The surface this binder covers is crowded with acid. The target is a SUKH-4 immunity protein from Streptomyces, and the patch in question combines helix and loop, with many glutamates and aspartates around a small greasy strip of leucine and valine. Every structure here, and every gain, loss or tie, is computed, not measured.

Target sequence: MVEESWLPYDGVALARLVPAGGEVVDALVGRGLPVDCCRVFVRDRGRELEVRELPAGRAVFLGAFEDGVNSYWLVLGSGAVWMVRGYDDGGGEQGYELVNSSVLGLQRVLAVWEEFVRSGWSDEDDGYEEYVEGVVGRARDGDPEAFGDEEAWWARHFEEVELGVLVPEGA

Starting binder, a minibinder: RRRYFASFSEDERPTAFDVLRIIKRRFGMSRNDVQEFLEERGEEELLEKFEEAYEEARGGNERKLSEEELDKFERLFELLEERRR

Predicted structure:
């Protein structure tokens, strides 16, 4: 199923959380984020804008990775996006890692991921390797800080693309 | 003794994904580059093992490689090193 739409976040709720407004609020109320970016980012209406204190600061829930064990959170003080890894069931420790330097960075990287997965390329097509190099480059350009550590969340995902381990849908 | 896996311990033994990472990072070769190289040299056994590594990595399998497998990939890496000359 091709993901068809990006959906804005609730502007009333965001105004209460970030009364000064700004670029982050404008991005989330405007374009928003994908409903389902090929499973790497999936909205969860029941949890949207849920507030939690993370080590990086007060944060709000944006969406989930795949089945929801890992989730994306906007840290309000910095505007950065963090991943909370692991079940929130009280039985184990959760992990925390920086994902994107900003919501705009997250938007750009998700747009590249969606384009790649739905591109229709086969990994046997002439020019595929050049296309993949371009994909990885555009993702990195979308949020360079997100790719500054080779073990970072997006760096690992786009490494799988670069290595040919992850290929477009239908390939 | 294994030159290309020196950073791994018994508890951190390499997976198929680690092999692919080494190939790309140290030798700058794509899957197609390696396939062409091995086919050109008639290295049928190494080619088959390399393709199995790709299928294993694509399946998300985190199986630790055996000593015999690591020896075979070391031979592959030695051939790739010779190619650069």
């Amino acid at each position: 199923m091709v993901e068809e739409s990006w959906l804005p976040y609730d502007g009333v709720a965001l105004a209460r959380l970030v009364p000064a407004g700004g670029e982050v609020v404008d991005a989330l109320v405007g374009r928003g984020l994908p409903v389902d970016c090929c499973r790497v980012f999936v909205r969860d209406r029941g949890r949207e804008l849920e507030v939690r204190e993370l080590p990086a600061g007060r944060a709000v829930f944006l969406g989930a990775f795949e089945d929801g064990v890992n989730s994306y959170w906007l840290v309000l003080g910095s505007g950065a996006v963090w991943m909370v890894r692991g079940y929130d069931d009280g039985g184990g420790e959760q992990g925390y890692e920086l994902v994107n330097s900003s919501v705009l960075g997250l938007q750009r990287v998700l747009a590249v991921w969606e384009e790649f997965v739905r591109s229709g390329w086969s990994d046997e097509d002439d020019g595929y390797e050049e296309y993949v190099e371009g994909v990885v480059g555009r993702a990195r350009d979308g949020d360079p800080e997100a790719f500054g550590d080779e073990e970072a969340w997006w760096a690992r995902h786009f490494e799988e693309v670069e290595l040919g381990v992850l290929v477009p849908e239908g390939a | 003794r294994r030159r290309y896996f020196a950073s791994f311990s018994e508890d951190e033994r390499p997976t198929a994904f680690d092999v692919l990472r080494i190939i790309k990072r140290r030798f700058g070769m794509s899957r197609n580059d390696v396939q062409e190289f091995l086919e050109e040299r008639g290295e049928e056994e190494l080619l088959e093992k390399f393709e199995e590594a790709y299928e294993e990595a694509r399946g998300g399998n985190e199986r630790k490689l055996s000593e015999e497998e690591l020896d075979k990939f070391e031979r592959l890496f030695e051939l790739l090193e010779e190619r650069r000359r």

On the target, the acids are D123, E124, E129, E150, E151, E159, E160 and E162, and the greasy strip is L163, V165 and V167, with G164 among them. The starting binder, which is the first parent, meets them with three helices. From helix 1, F17 lies against E159, E160, L163 and V165, R21 pairs with E159, R25 pairs with E150 and E159, and K24 rests on E162 and L163. S30, in the next loop, hydrogen-bonds to E129. From helix 3, Y54 and R58 reach the backbone of L163 and G164 respectively, and R58 also forms a salt bridge with D123.

## Mutant 1: E12G + E78D

Relative to the parent, E12G + E78D is predicted to make the binder an equivalent binder of the target, so the parent stays. E12 sits in a loop and E78 in helix 4. Neither holds a steady contact with the target, and neither do G12 and D78. Mutations this far from the interface probably have little to disturb.

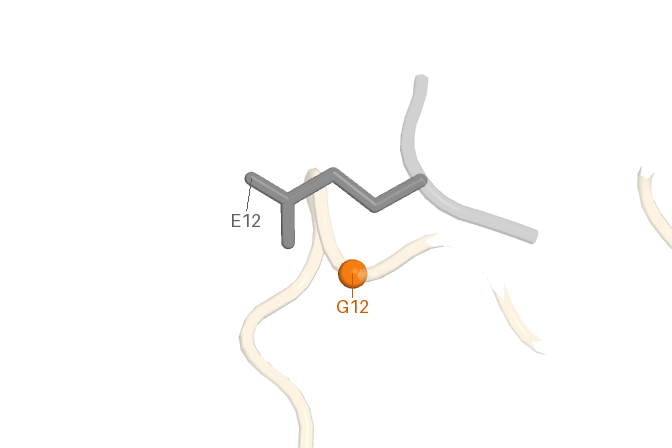
E12G in the binder, with the old side chain gray and the new one orange; target residues would be blue, but none is close enough to be drawn. The close-ups each come from a single predicted structure, whose polar contacts are dashed; the text follows the consensus of the predictions, so the two can differ.

## Mutant 2: R25E + S30T

R25E + S30T is predicted to be highly unfavorable for binding, and the parent is kept. R25, in helix 1, forms salt bridges with the target's E150 and E159, while S30 hydrogen-bonds to E129. In the mutant the model can no longer place the binder with confidence. E25 would set a negative charge against two glutamates, and that repulsion is a likely cause, though T30 may share the blame.

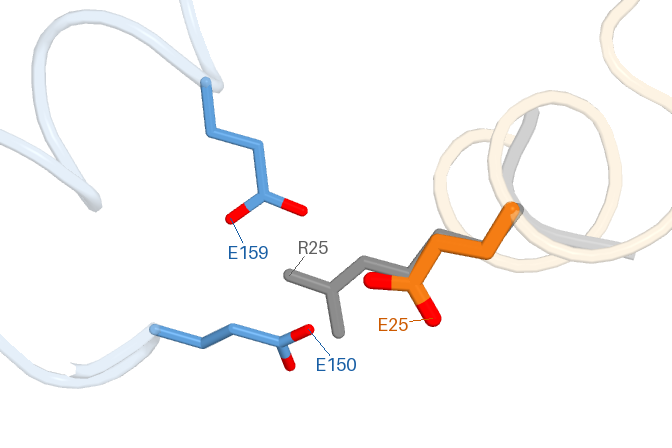
R25E in the binder, beside E150 and E159 of the target.

## Mutant 3: R21S + S30A

Binding after R21S + S30A is predicted to be far weaker, and the parent remains. R21 is a helix 1 residue paired with the target's E159, and S30 again supplies the hydrogen bond to E129. Serine at 21 has no charge to offer E159, and alanine at 30 has no hydroxyl. Either loss could explain why no reliable pose is found; the pair cannot be separated here.

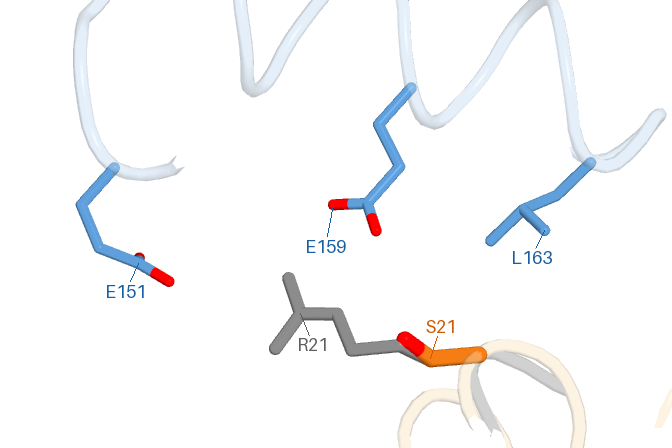
R21S in the binder, laid onto the parent's pose, near E151, E159 and L163 of the target.

## Mutant 4: N32Q + R58Y

N32Q + R58Y in the binder, when compared with the parent, produces much looser predicted binding, so the parent stands. N32, at the start of helix 2, only grazes D123 and E129. R58, in helix 3, does more: it forms a salt bridge with D123, hydrogen-bonds to the backbone of G164 and lies against V165. Tyrosine is large enough to cover V165 but carries no positive charge for D123, which may be why the modelled complex falls apart.

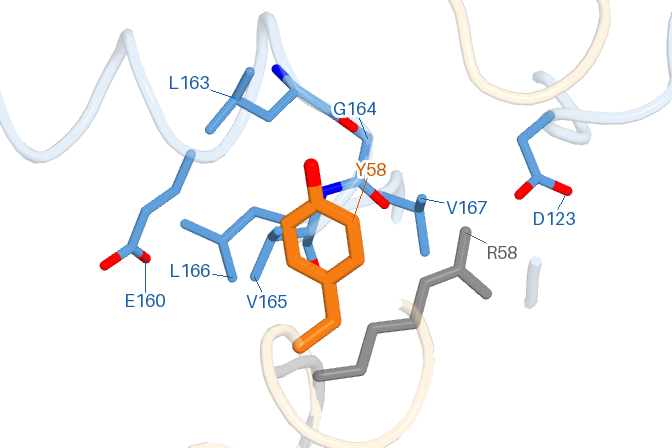
R58Y in the binder, laid onto the parent's pose, with D123, G164, V165 and neighboring target residues.

## Mutant 5: L20A + A57L + R58S

Were the binder to take on L20A + A57L + R58S, the predicted result would be a large loss of binding; the parent is unchanged. L20 and A57 make only light contact with the greasy strip, L20 with L163 and V165, A57 with V165. R58 has the salt bridge to D123, and S58 is too short and uncharged to replace it. That is the plainest suspect, but three mutations arrive together and the model gives no dependable pose to inspect.

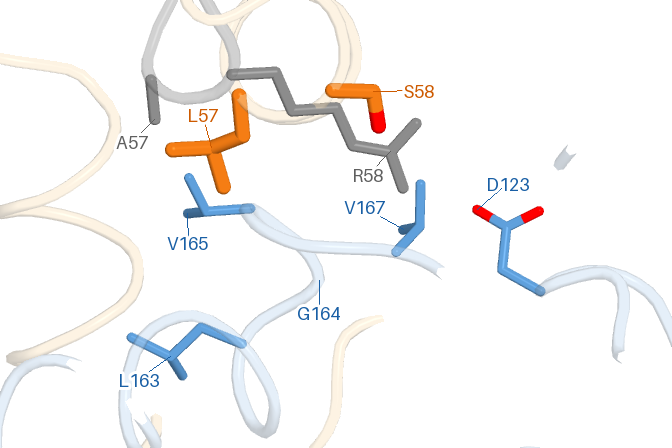
R58S and A57L in the binder, near D123, L163, G164, V165 and V167 of the target.

## Mutant 6: F17L + R25L

Relative to the parent, F17L + R25L is predicted to make the binder a far poorer binder of the target, and the parent is retained. F17 lies against E159, E160, L163 and V165, and leucine keeps its greasy character in a smaller form. R25L is the more drastic swap, since it removes the charge that pairs with E150 and E159. The missing charge is a reasonable explanation for the lost pose, but this mutant alone cannot prove it.

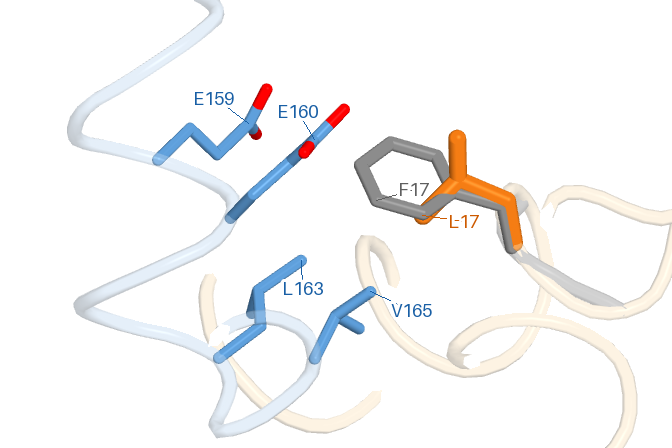
F17L in the binder, laid onto the parent's pose, near E159, E160, L163 and V165 of the target.

## Mutant 7: F17L + R58E

F17L + R58E is predicted to be strongly unfavorable for binding, and the parent holds its place. F17L returns with a different partner. At position 58, the arginine that pairs with D123 becomes a glutamate, so attraction probably turns to repulsion. Again the binder has no trustworthy placement on the target, and the contributions of the two mutations stay mixed.

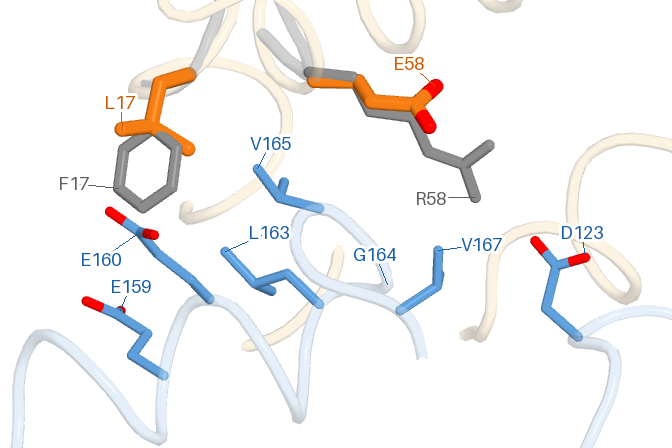
F17L and R58E in the binder, laid onto the parent's pose, with D123, E159, E160, V165 and neighboring target residues.

## Mutant 8: F8Y + D33E

Binding after F8Y + D33E is predicted to be about the same, so the parent carries on. F8 is a loop residue without a steady target contact, and Y8 has none either. D33, in helix 2, sits close to E129, a mildly awkward meeting of two negative charges. E33 keeps the charge but no longer has a steady contact there. With so little at stake at either position, a tie is unsurprising.

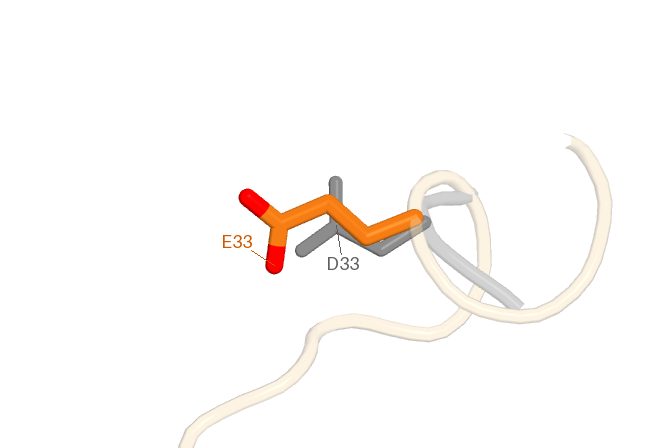
D33E in the binder, with no target residue close enough to be drawn.

## Mutant 9: K24R + S30R + A57G

K24R + S30R + A57G in the binder, when compared with the parent, produces far looser predicted binding, and the parent is kept. K24 rests on E162 and L163, S30 hydrogen-bonds to E129, and A57 just brushes V165. K24R preserves the positive charge, and S30R adds one near an acid, so charge does not explain the collapse of the pose. The bulk of arginine in place of a small serine may, but the other two mutations are not cleared.

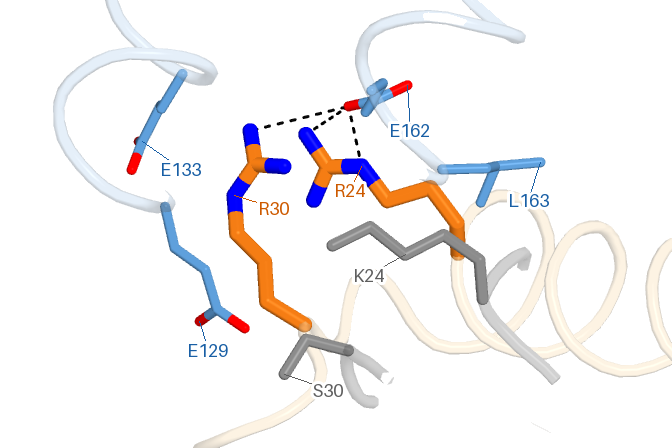
K24R and S30R in the binder, near E129, E133, E162 and L163 of the target.

## Mutant 10: R13P + Y54L

Were the binder to take on R13P + Y54L, the predicted result would be an improvement in binding, and this mutant becomes the parent. R13, in a loop, touches nothing on the target before or after. Y54, in helix 3, gives up its hydrogen bond to the backbone of L163, and L54 lightly touches L163, G164 and V165 instead. Elsewhere, the backbone of N32 gains a hydrogen bond to E129. Leucine's greasy side chain may simply suit this strip better, although R13P cannot be ruled out as a contributor.

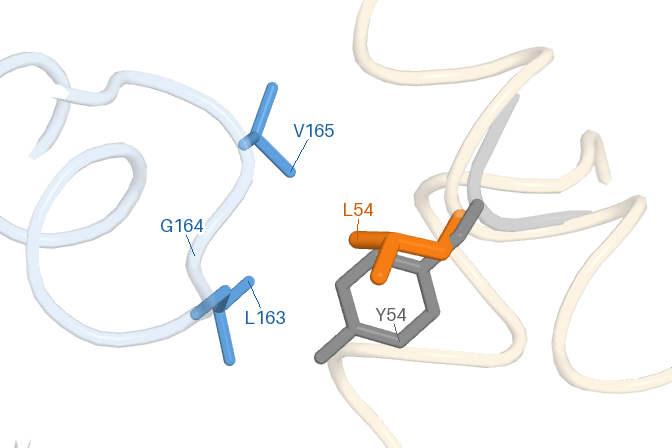
Y54L in the binder, near L163, G164 and V165 of the target.

## Mutant 11: Q35R + F50Y

Relative to the new parent, Q35R + F50Y is predicted to make the binder a better binder of the target, and it becomes the parent in turn. Q35, in helix 2, has no steady contact, whereas R35 forms a salt bridge with the target's E124. F50, in helix 3, touches nothing in either form. The side chain of N32 also gains a hydrogen bond to E129. A new positive charge opposite an unpaired acid is the likeliest source of the gain.

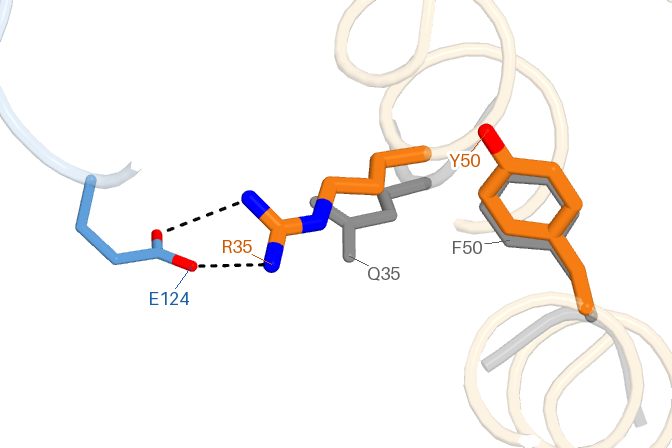
Q35R and F50Y in the binder, near E124 of the target.

## Mutant 12: K24R + R25Q + R35F

K24R + R25Q + R35F is predicted to be very unfavorable for binding, so the parent stays. R25 pairs with E150 and E159, and R35 with E124; K24 lies against E162 and L163. Glutamine and phenylalanine are both uncharged, so those pairings cannot form, which probably matters more than the charge-preserving K24R. The model finds no convincing pose.

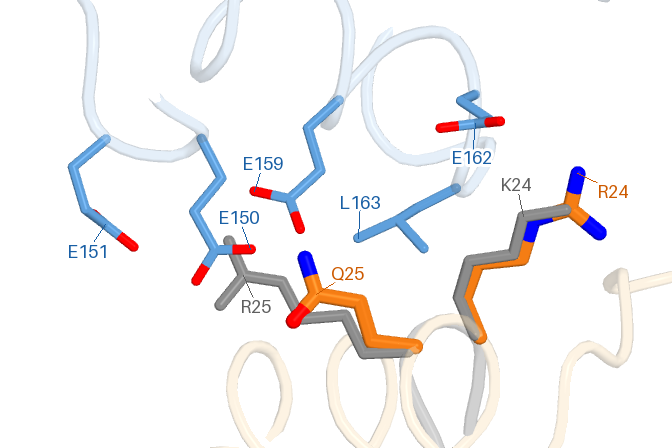
K24R and R25Q in the binder, laid onto the parent's pose, near E150, E151, E159, E162 and L163 of the target.

## Mutant 13: R21K + S30T

Binding after R21K + S30T is predicted to be far weaker, and the parent remains. This time the contacts can be read. K21 keeps the salt bridge with E159. T30 still lies against E129 but loses the hydrogen bond, and the nearby hydrogen bonds to E129 from the backbone of R31 and the side chain of N32 vanish too. The damage therefore appears to center on the loop around position 30, though R21K may add to it.

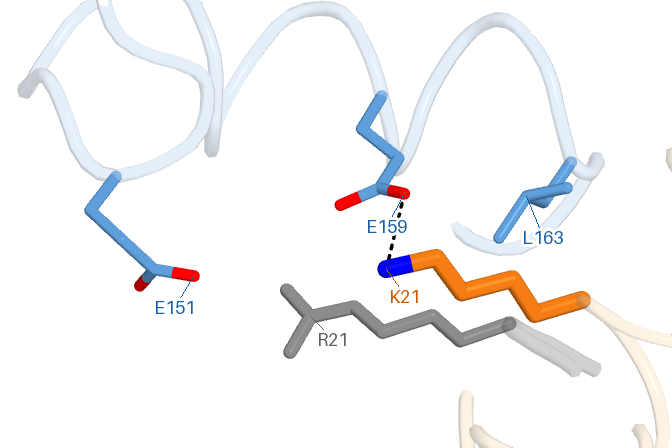
R21K in the binder, near E151, E159 and L163 of the target.

## Mutant 14: L20W + K24N + L54E

L20W + K24N + L54E in the binder, when compared with the parent, produces much looser predicted binding; the parent is unchanged. L20 brushes L163 and V165, K24 lies against E162 and L163, and L54 now rests on V165. The mutant trades a positive charge for a neutral side chain and a greasy one for a negative charge, both poor matches for an acidic patch with a greasy strip. Which mutation costs most is unknown, as the pose is lost.

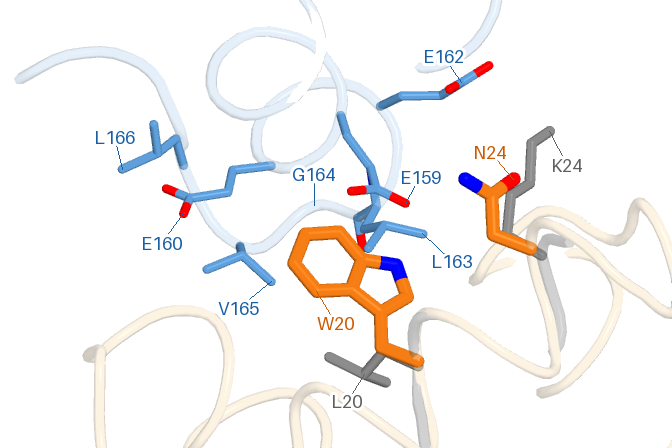
K24N and L20W in the binder, laid onto the parent's pose, near E159, E162, L163, V165 and neighboring target residues.

## Mutant 15: F17L + V34A + K49A

Were the binder to take on F17L + V34A + K49A, the predicted result would be an improvement in binding, and this mutant becomes the parent. V34 and K49 have no steady contact before or after. L17 keeps only E160, yet L20 now lies against L163, K24 reaches E159 as well, and the side chain of R31 hydrogen-bonds to the backbone of D123. The N32 side chain loses its hydrogen bond to E129. A smaller residue at 17 may let its neighbors settle closer. F17L also featured in two failed mutants, which shifts suspicion to their partners, R25L and R58E, though the background has changed since.

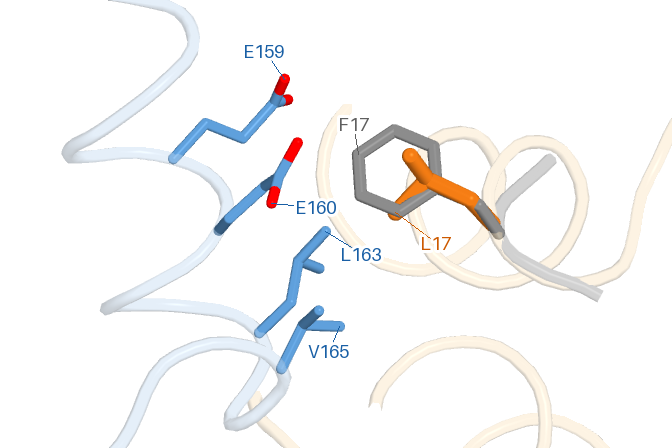
F17L in the binder, near E159, E160, L163 and V165 of the target.

## The final design

The last mutant is the best of the series, and it is predicted to bind far better than the starting design.

Final binder sequence: RRRYFASFSEDEPPTALDVLRIIKRRFGMSRNDAREFLEERGEEELLEAYEEALEEARGGNERKLSEEELDKFERLFELLEERRR

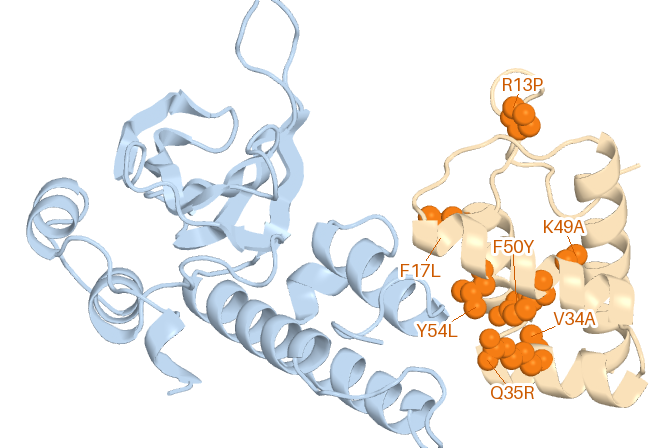
The whole final complex, with the target pale blue, the binder pale orange, and the side chains that differ from the start shown as orange spheres.

## What this target wants from a binder

The predictions favor positive charge facing the acids. R25 opposite E150, E151 and E159, and R58 opposite D123, are the clearest cases: every replacement tried at either position accompanies a large predicted loss, though always with other mutations. R21 opposite E159 and K24 opposite E159 and E162 look similar, but even charge-preserving swaps there appear only in failed combinations. R35 adds a useful partner for E124, and R31, never varied, pairs with D123 and E124.

Position 30 seems to want serine, small and able to hydrogen-bond to E129; alanine, threonine and arginine all appear in mutants that fare far worse, never alone. Against L163, G164 and V165, the predictions favor modest greasy side chains: leucine at 17, 20 and 54, and alanine at 57.

What to avoid is negative charge at the contact positions, loss of the arginines that answer the acids, and changes to the loop at S30. Positions without target contact, such as 12 and 78, appear tolerant, but offer little evident gain by themselves.